# Designing a minibinder against a Bacillus DUF5082 protein

The target is a DUF5082 domain-containing protein from Bacillus.

Target sequence: MCKASKYIKEIESKVNELNAIKKKVDEDIEFYRKEVSRTDKEFSEFYHDLEVAVFNACEGWSLSKRGQTILIERRKVKCEYEKLRMIRDTLGKSLLSVDKEAIKTIENAKRRINKTNNNLIKWKSESKKNHLKAI

Starting binder sequence: NELSDEEFQRALLRILDKFKRLFEDKDDSEDDEEELEEIKEEFRELAKKHGDPEAKRFAEVFASWPDAFR

Structure prediction before any mutation:
Amino acid sequence: MCKASKYIKEIESKVNELNAIKKKVDEDIEFYRKEVSRTDKEFSEFYHDLEVAVFNACEGWSLSKRGQTILIERRKVKCEYEKLRMIRDTLGKSLLSVDKEAIKTIENAKRRINKTNNNLIKWKSESKKNHLKAI
Amino acid sequence: NELSDEEFQRALLRILDKFKRLFEDKDDSEDDEEELEEIKEEFRELAKKHGDPEAKRFAEVFASWPDAFR
Repeated sequence: MCKASKYIKEIESKVNELNAIKKKVDEDIEFYRKEVSRTDKEFSEFYHDLEVAVFNACEGWSLSKRGQTILIERRKVKCEYEKLRMIRDTLGKSLLSVDKEAIKTIENAKRRINKTNNNLIKWKSESKKNHLKAI
Repeated sequence: NELSDEEFQRALLRILDKFKRLFEDKDDSEDDEEELEEIKEEFRELAKKHGDPEAKRFAEVFASWPDAFR
């Protein structure tokens, strides 16, 4: 394998690794988006119970802790969602641009290397033919 | 001056209604931050108005909800 082909393969491998990371980030963003939605629904259902409750101090404490637990869980998943969106927004624009242009550039480079190799084989063959005719 | 249990619960539910409206409002807003701090202080002030230590404690837990919401 020539050095040009080796470098093109290395670049292609790194582009594929970056694409895999981008896909995982998008999948995790969707997972946490669904988790935020789940905790929103859980809190809304809990709040309905709270609105209709008649409660003493003991029941009040229990209700306040149930609500706090749901909101803390919501904050946790929302924080993970926002961090992943920040990564996607900050780095994903660069990865998106590299992804599209890098694939085109790799394919062009492969075609150009192939042309050069074919032309070199052609020149060697024609040189041998011309040399034999001279004698 | 101490509130009765019934007065305390009504005041608590009025403050909770403000929080619920912000929770259901999906728009991010700078006004939300200011209103969340007001709600937090309203819970804290309400907690001072009940003589029962357990009611004071749970009102203070409710005062943490705006911070947990953020």

Every structure and binding effect described here is a computational prediction, not a measurement.

1. Will the target be bound less tightly after the binder substitution Asp17Arg? Result: No, it is predicted to be bound more tightly. Asp17, in the binder's first helix, makes a backbone hydrogen bond to target Tyr47 but puts a negative charge near target Glu51. Arginine forms a salt bridge with that glutamate instead. Other contacts shift too, but turning repulsion into attraction is the likely benefit. This mutant becomes the working design.

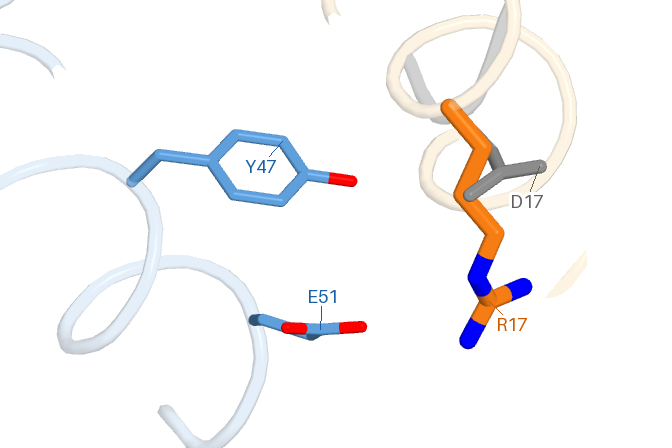
Asp17Arg beside target Tyr47 and Glu51, with the old side chain gray, the new one orange and target residues blue. In every panel, a dashed line is a polar contact in that particular model; the text counts only contacts that most of the models share.

2. In what direction, if any, would Lys20Tyr move binding? Result: Sharply downward, by prediction. Lys20, in the binder's first helix, lies against target Phe43 and Tyr47, whereas the mutant cannot be placed reliably on the target. A flexible, positive side chain may suit this spot near target Glu51 better than a rigid ring. Lys20 stays.

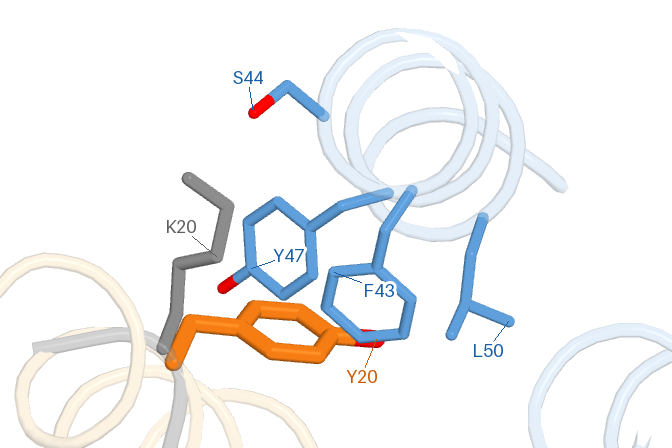
Lys20Tyr laid onto the working design's pose, with target Phe43, Ser44, Tyr47 and Leu50.

3. How does predicted affinity change with Arg17Lys + Lys20Asp + Phe23Asn + Ala68Gln? Result: It falls steeply. No dependable complex emerges. Binder Phe23 had rested on target Asp40, Phe43, Leu71 and Arg74, a surface that a small, polar asparagine would struggle to cover, and Lys20Asp reverses a charge beside target Tyr47. Either could hurt, but the four effects cannot be separated. None of the substitutions is kept.

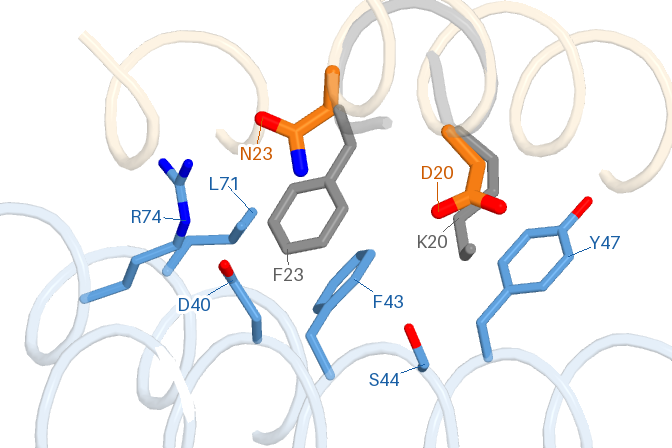
Phe23Asn and Lys20Asp laid onto the working design's pose, near target Asp40, Phe43, Tyr47, Leu71 and Arg74.

4. Should I prioritize Arg70His when choosing which binders to make? Result: No, deprioritize it; predicted binding falls. At the binder's terminal loop position, arginine and histidine alike only graze target Arg75, and binder Val61 even gains a contact with target Gln68. The contacts do not explain the loss. Arg70 stays.

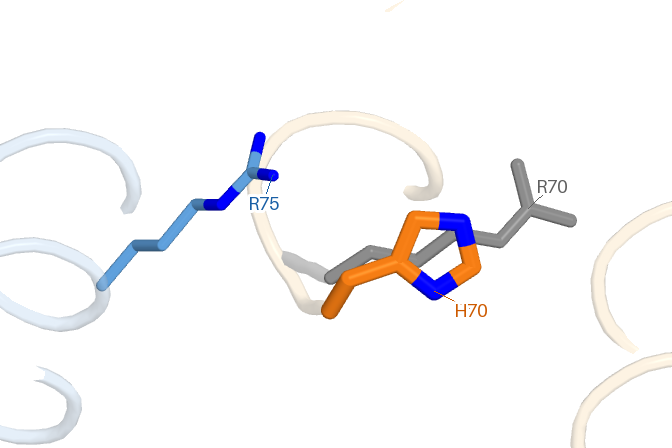
Arg70His beside target Arg75.

5. Will the target be bound less tightly after Trp65Val? Result: Yes, far less tightly, according to the prediction. Trp65, in the binder's third helix, nestles among target Phe43, Phe46, Leu50, Ser64, Gly67, Gln68 and Leu71, and hydrogen-bonds to the backbone of that serine. With valine, the binding arrangement becomes uncertain, probably because it can neither fill this space nor supply the hydrogen bond. The working design keeps Trp65.

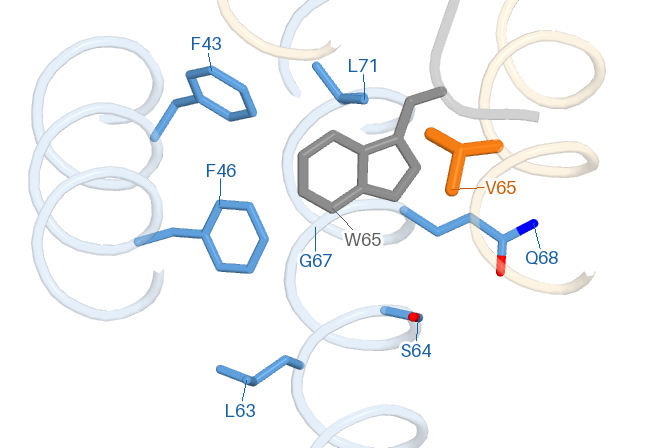
Trp65Val among target Phe43, Phe46, Ser64, Gly67, Gln68 and Leu71.

6. Which way, if any, would Lys20Phe + Asp27Glu + Asp31Glu + Glu54Asp move binding? Result: Far downward in the model. The mutant has no trustworthy placement. Binder Asp27 and Asp31 had no lasting contact with the target, while binder Glu54 touched target Ala57. Those three substitutions preserve charge, so suspicion falls on the ring at position 20, as in mutant 2, though it is not isolated here. All four are dropped.

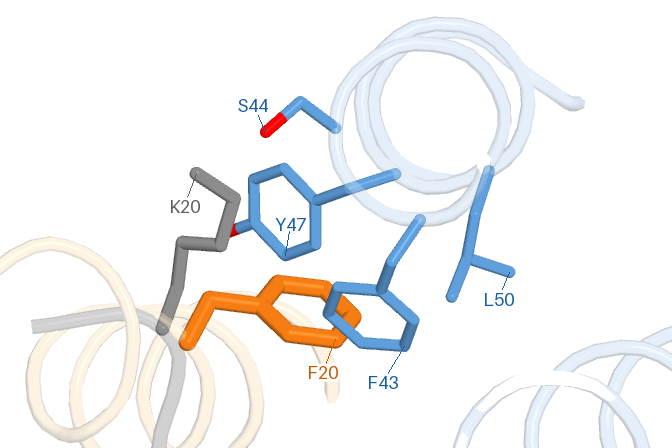
Lys20Phe laid onto the working design's pose, with target Phe43, Ser44, Tyr47 and Leu50.

7. What happens to predicted affinity with Arg17Trp? Result: It falls. The salt bridge to target Glu51 disappears, and tryptophan only brushes target Tyr47. Binder Lys20 and Phe62 also lose their respective contacts with target Phe43 and Leu50. Together with mutant 1, this suggests that position 17 benefits more from positive charge than from bulk. Arg17 stays.

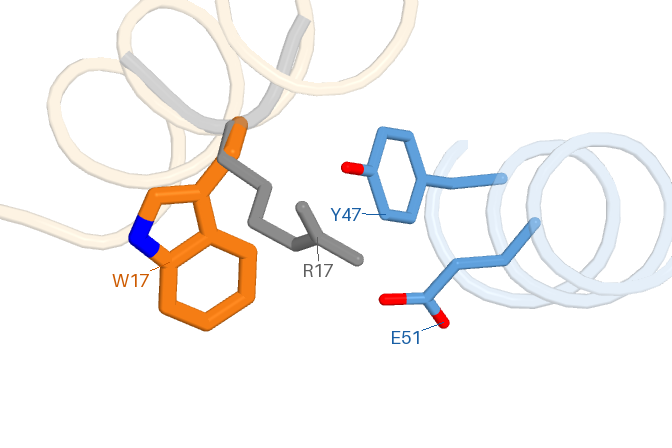
Arg17Trp beside target Tyr47 and Glu51.

8. Should I prioritize Phe19Tyr? Result: No; expected binding drops sharply. Phe19, in the binder's first helix, sits against the hydrophobic side chains of target Phe43 and Leu71. Tyrosine adds only a hydroxyl, yet the complex can no longer be modelled with confidence. That polar group may be costly to bury, or may simply not fit. Phe19 stays.

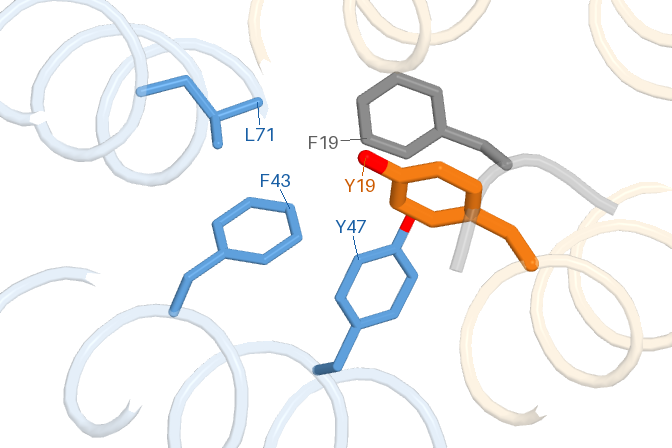
Phe19Tyr with target Phe43, Tyr47 and Leu71.

9. Will the target be held less tightly after Arg57Trp? Result: Yes, the predicted hold is much weaker. Arg57, in the binder's third helix, lies against target Trp61. Two tryptophans can stack in principle, but this mutant finds no convincing position on the target, perhaps because there is little room for a second broad ring. The substitution is dropped.

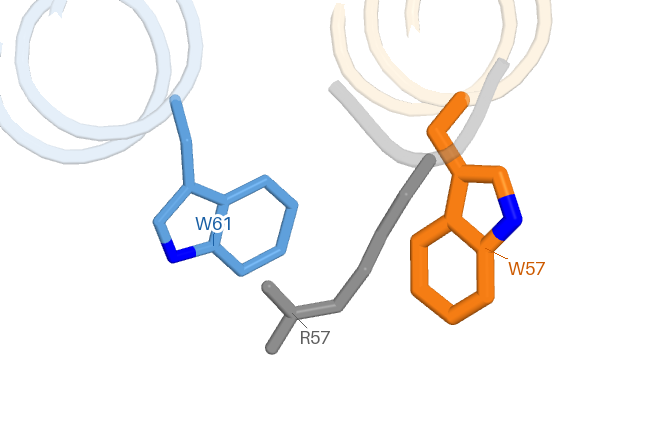
Arg57Trp beside target Trp61.

10. In what direction, if any, would Phe58Met move binding? Result: Upward, by prediction. Phe58, in the binder's third helix, contacts target Phe55, Ala57, Gly60 and Trp61. Methionine keeps all but Ala57, while binder Leu16, Lys20 and Glu54 each lose a contact. The contacts alone do not explain the gain, although a flexible hydrophobic chain may settle more comfortably between the target's rings. Met58 joins Arg17 in the working design.

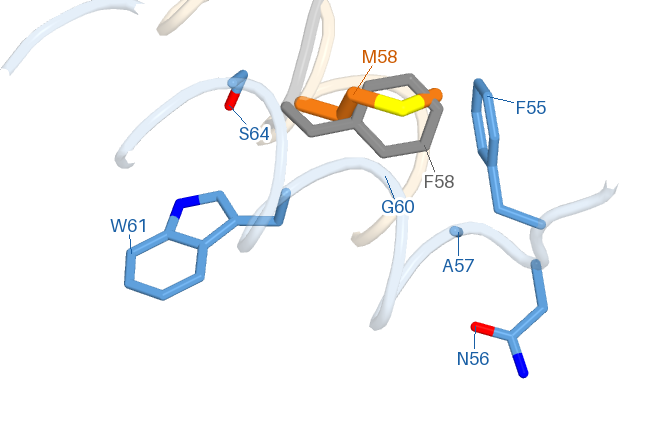
Phe58Met among target Phe55, Ala57, Gly60 and Trp61.

11. How does predicted affinity respond to Gln9Ile? Result: It holds about steady. Gln9, in the binder's first helix, only skims target Ala53 and Phe55 in the working design. Isoleucine rests more fully on that phenylalanine, but the added hydrophobic contact brings no clear advantage. Gln9 stays.

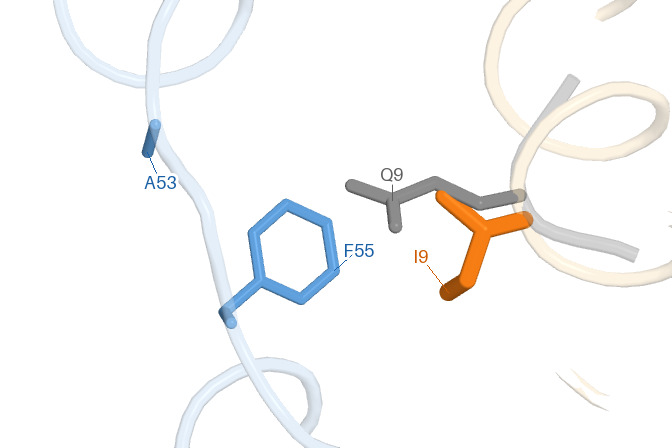
Gln9Ile beside target Ala53 and Phe55.

12. Does Leu13His + Phe23Leu + Arg57Leu + Phe62Thr deserve priority? Result: No; computed binding falls a long way. The mutant yields no reliable complex. It removes two binder rings, Phe23 from the patch around target Phe43 and Leu71, and Phe62 from target Leu50 and Ser64. Lost aromatic packing is a plausible cause, but the substitutions at binder positions 13 and 57, beside target Glu51 and Trp61 respectively, may contribute. None is kept.

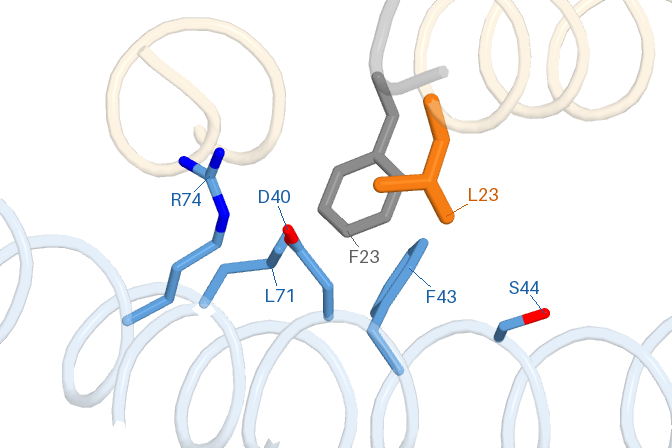
Phe23Leu with target Asp40, Phe43, Ser44, Leu71 and Arg74.

13. Will the target be bound less tightly after Leu13Lys + Leu22Val + Glu54Asp + Arg57Gly? Result: No, more tightly in the model. In the binder's first helix, Leu13 hardly reached target Glu51, whereas Lys13 hydrogen-bonds to the backbone of target Glu51 and Ala53 and lies against Glu51 and Phe55. Binder position 22 still has no lasting target contact, position 54 still grazes target Ala57, and Gly57 gives up most of the contact with target Trp61. Binder Gln9 gains a hydrogen bond to the backbone of target Phe55, and binder Leu16 regains target Leu50. No single substitution can be credited, and all four enter the working design.

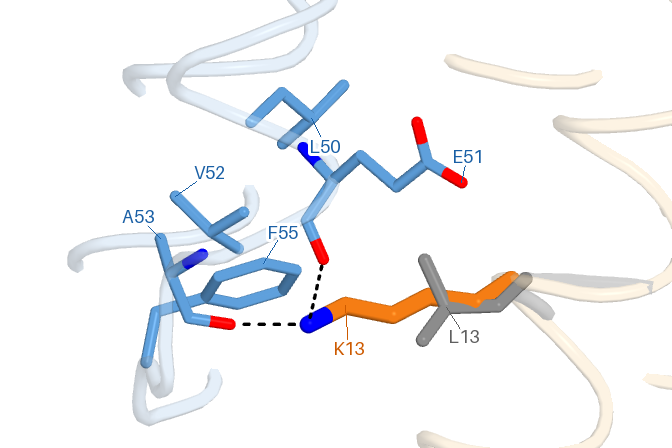
Leu13Lys beside target Leu50, Glu51, Val52, Ala53 and Phe55.

14. Which way, if any, would Asp67Gln move binding? Result: Steeply downward, as computed. Asp67, in the binder's third helix, makes a backbone hydrogen bond to target Arg75, while glutamine holds no steady contact. The binder shifts, its Asp5 and Phe8 gaining contacts around target Phe55 and Asn56. Meanwhile its Phe19 leaves target Phe43 and Leu71, and its Phe23 leaves target Asp40. A negative charge near the target's arginines may help keep this end seated. Asp67 stays.

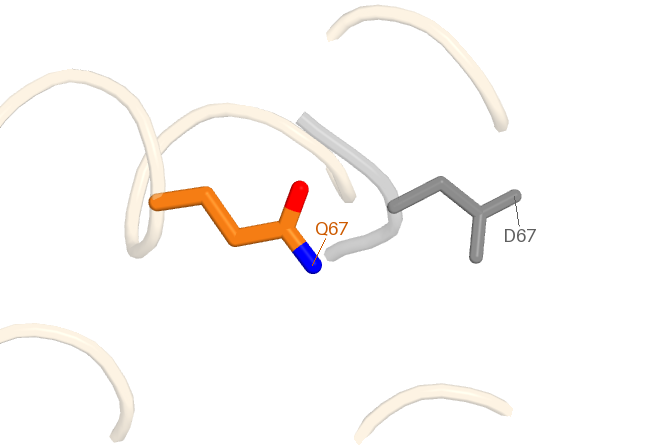
Asp67Gln, with the earlier binder laid onto the mutant's pose and no target residue near enough to draw.

15. What does Gln9Glu + Lys13Arg + Lys20Tyr + Met58Ala do to predicted affinity? Result: It falls sharply. All four new residues still touch the target: Glu9 meets its Val54 and Phe55, Arg13 hydrogen-bonds to its backbone at Leu50 and Ala53, and Tyr20 meets its Phe43 and Tyr47. Ala58, however, keeps only target Trp61, losing Phe55, Ala57 and Gly60. That lost packing may matter, as may Lys20Tyr, which was harmful alone, but the blame cannot be divided. The working design is unchanged.

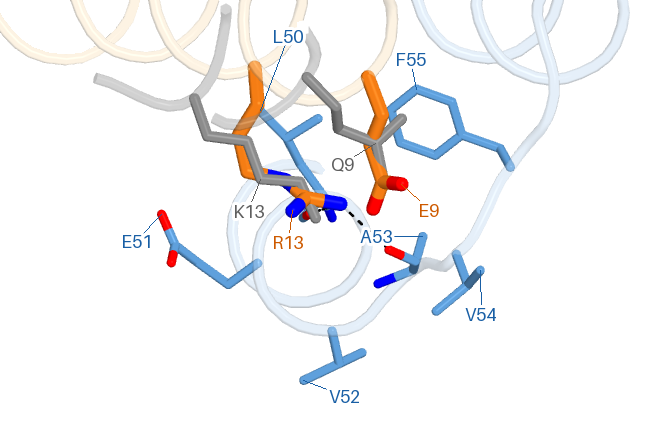
Lys13Arg and Gln9Glu along target residues Leu50 to Phe55.

16. Should I prioritize Leu16Ala? Result: There is no particular reason to; predicted binding is about the same. Leu16, in the binder's first helix, rests on target Leu50, while alanine only brushes target Tyr47 and Leu50. Binder Lys20 regains contact with target Phe43, which may compensate. The larger side chain seems dispensable, but with nothing gained, Leu16 stays.

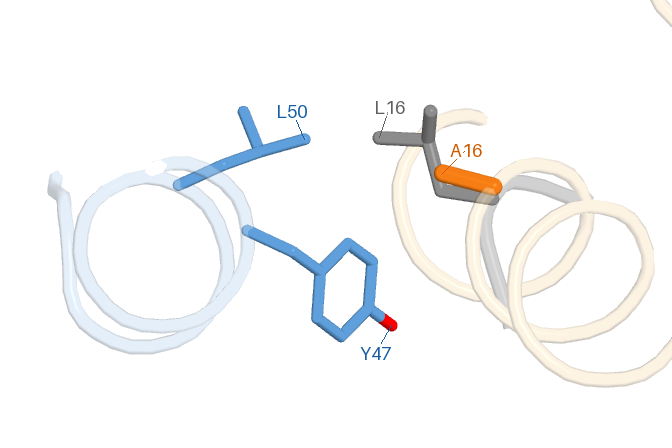
Leu16Ala beside target Tyr47 and Leu50.

17. Will the target be bound less tightly after Ala68Gln? Result: Yes, less tightly, by prediction. Ala68, in the binder's third helix, lightly touches target Gln68, Leu71, Ile72 and Arg75. The new glutamine presses against target Leu71 and Ile72, and a polar amide is probably a poor partner for these hydrophobic side chains despite the closer contact. Ala68 stays.

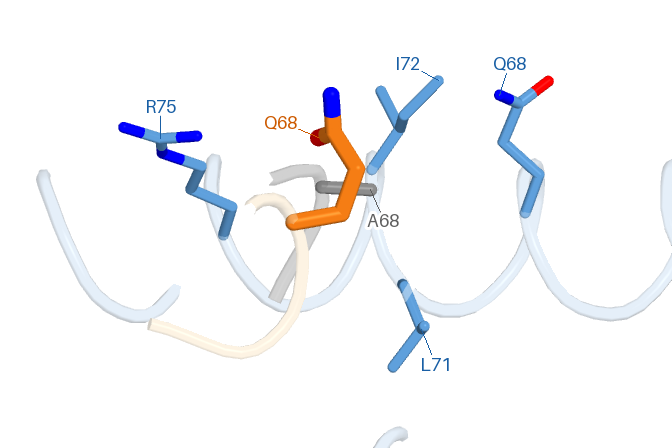
Binder Ala68Gln with target Gln68, Leu71, Ile72 and Arg75.

18. In what direction, if any, would Lys13Phe move binding? Result: No clear direction; predicted binding stays put. Phenylalanine keeps the contact with target Phe55 but loses the hydrogen bonds to the target backbone, and binder Gln9 and Leu12 lose their hold on Phe55. Contact between the two rings may offset these losses, or the lysine's hydrogen bonds may contribute little. Lys13 stays.

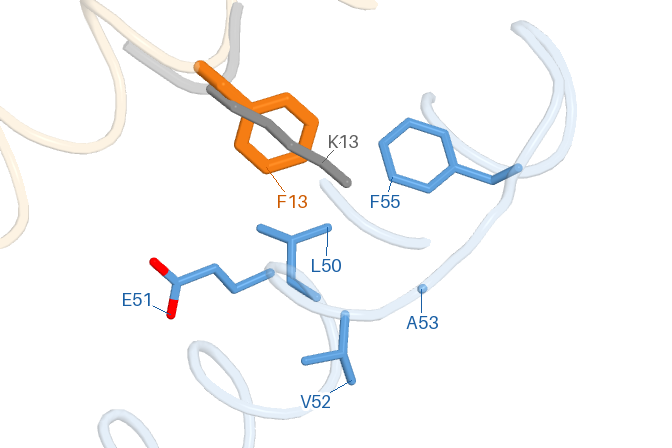
Lys13Phe beside target Leu50, Glu51, Val52, Ala53 and Phe55.

The best design overall is mutant 13, which carries Leu13Lys + Asp17Arg + Leu22Val + Glu54Asp + Arg57Gly + Phe58Met. It is predicted to bind far better than the starting design, and its interface is modelled with confidence.

Final binder sequence: NELSDEEFQRALKRILRKFKRVFEDKDDSEDDEEELEEIKEEFRELAKKHGDPDAKGMAEVFASWPDAFR

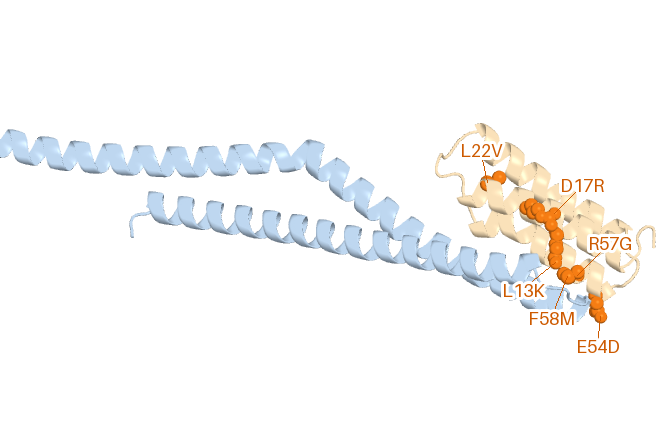
The whole final complex, with the target pale blue, the binder pale orange and side chains that differ from the start as orange spheres.

The predictions favor a binder that covers the target's hydrophobic patch around Phe43 and Leu71 with aromatic side chains. Binder Trp65 and Phe19 have the clearest support, since shrinking the first or adding a hydroxyl to the second is very costly. Binder Phe23 and Phe62 also look worth keeping, although they are replaced only alongside other residues. Between target Phe55 and Trp61, binder position 58 does better with methionine than with phenylalanine.

Around this core, the predictions favor complementary charges: arginine at binder position 17 opposite target Glu51, and aspartate at 67 near target Arg75. They also prefer lysine at 20, along target Tyr47, and arginine over histidine at 70. Binder positions 9, 13 and 16 are more forgiving, accepting isoleucine, phenylalanine and alanine respectively.

The predictions argue against aromatic rings at binder positions 17, 20 and 57, a negative charge facing target Glu51, and glutamine in place of the small alanine at 68. On this target, a side chain's fit and chemistry appear to matter more than how much it touches.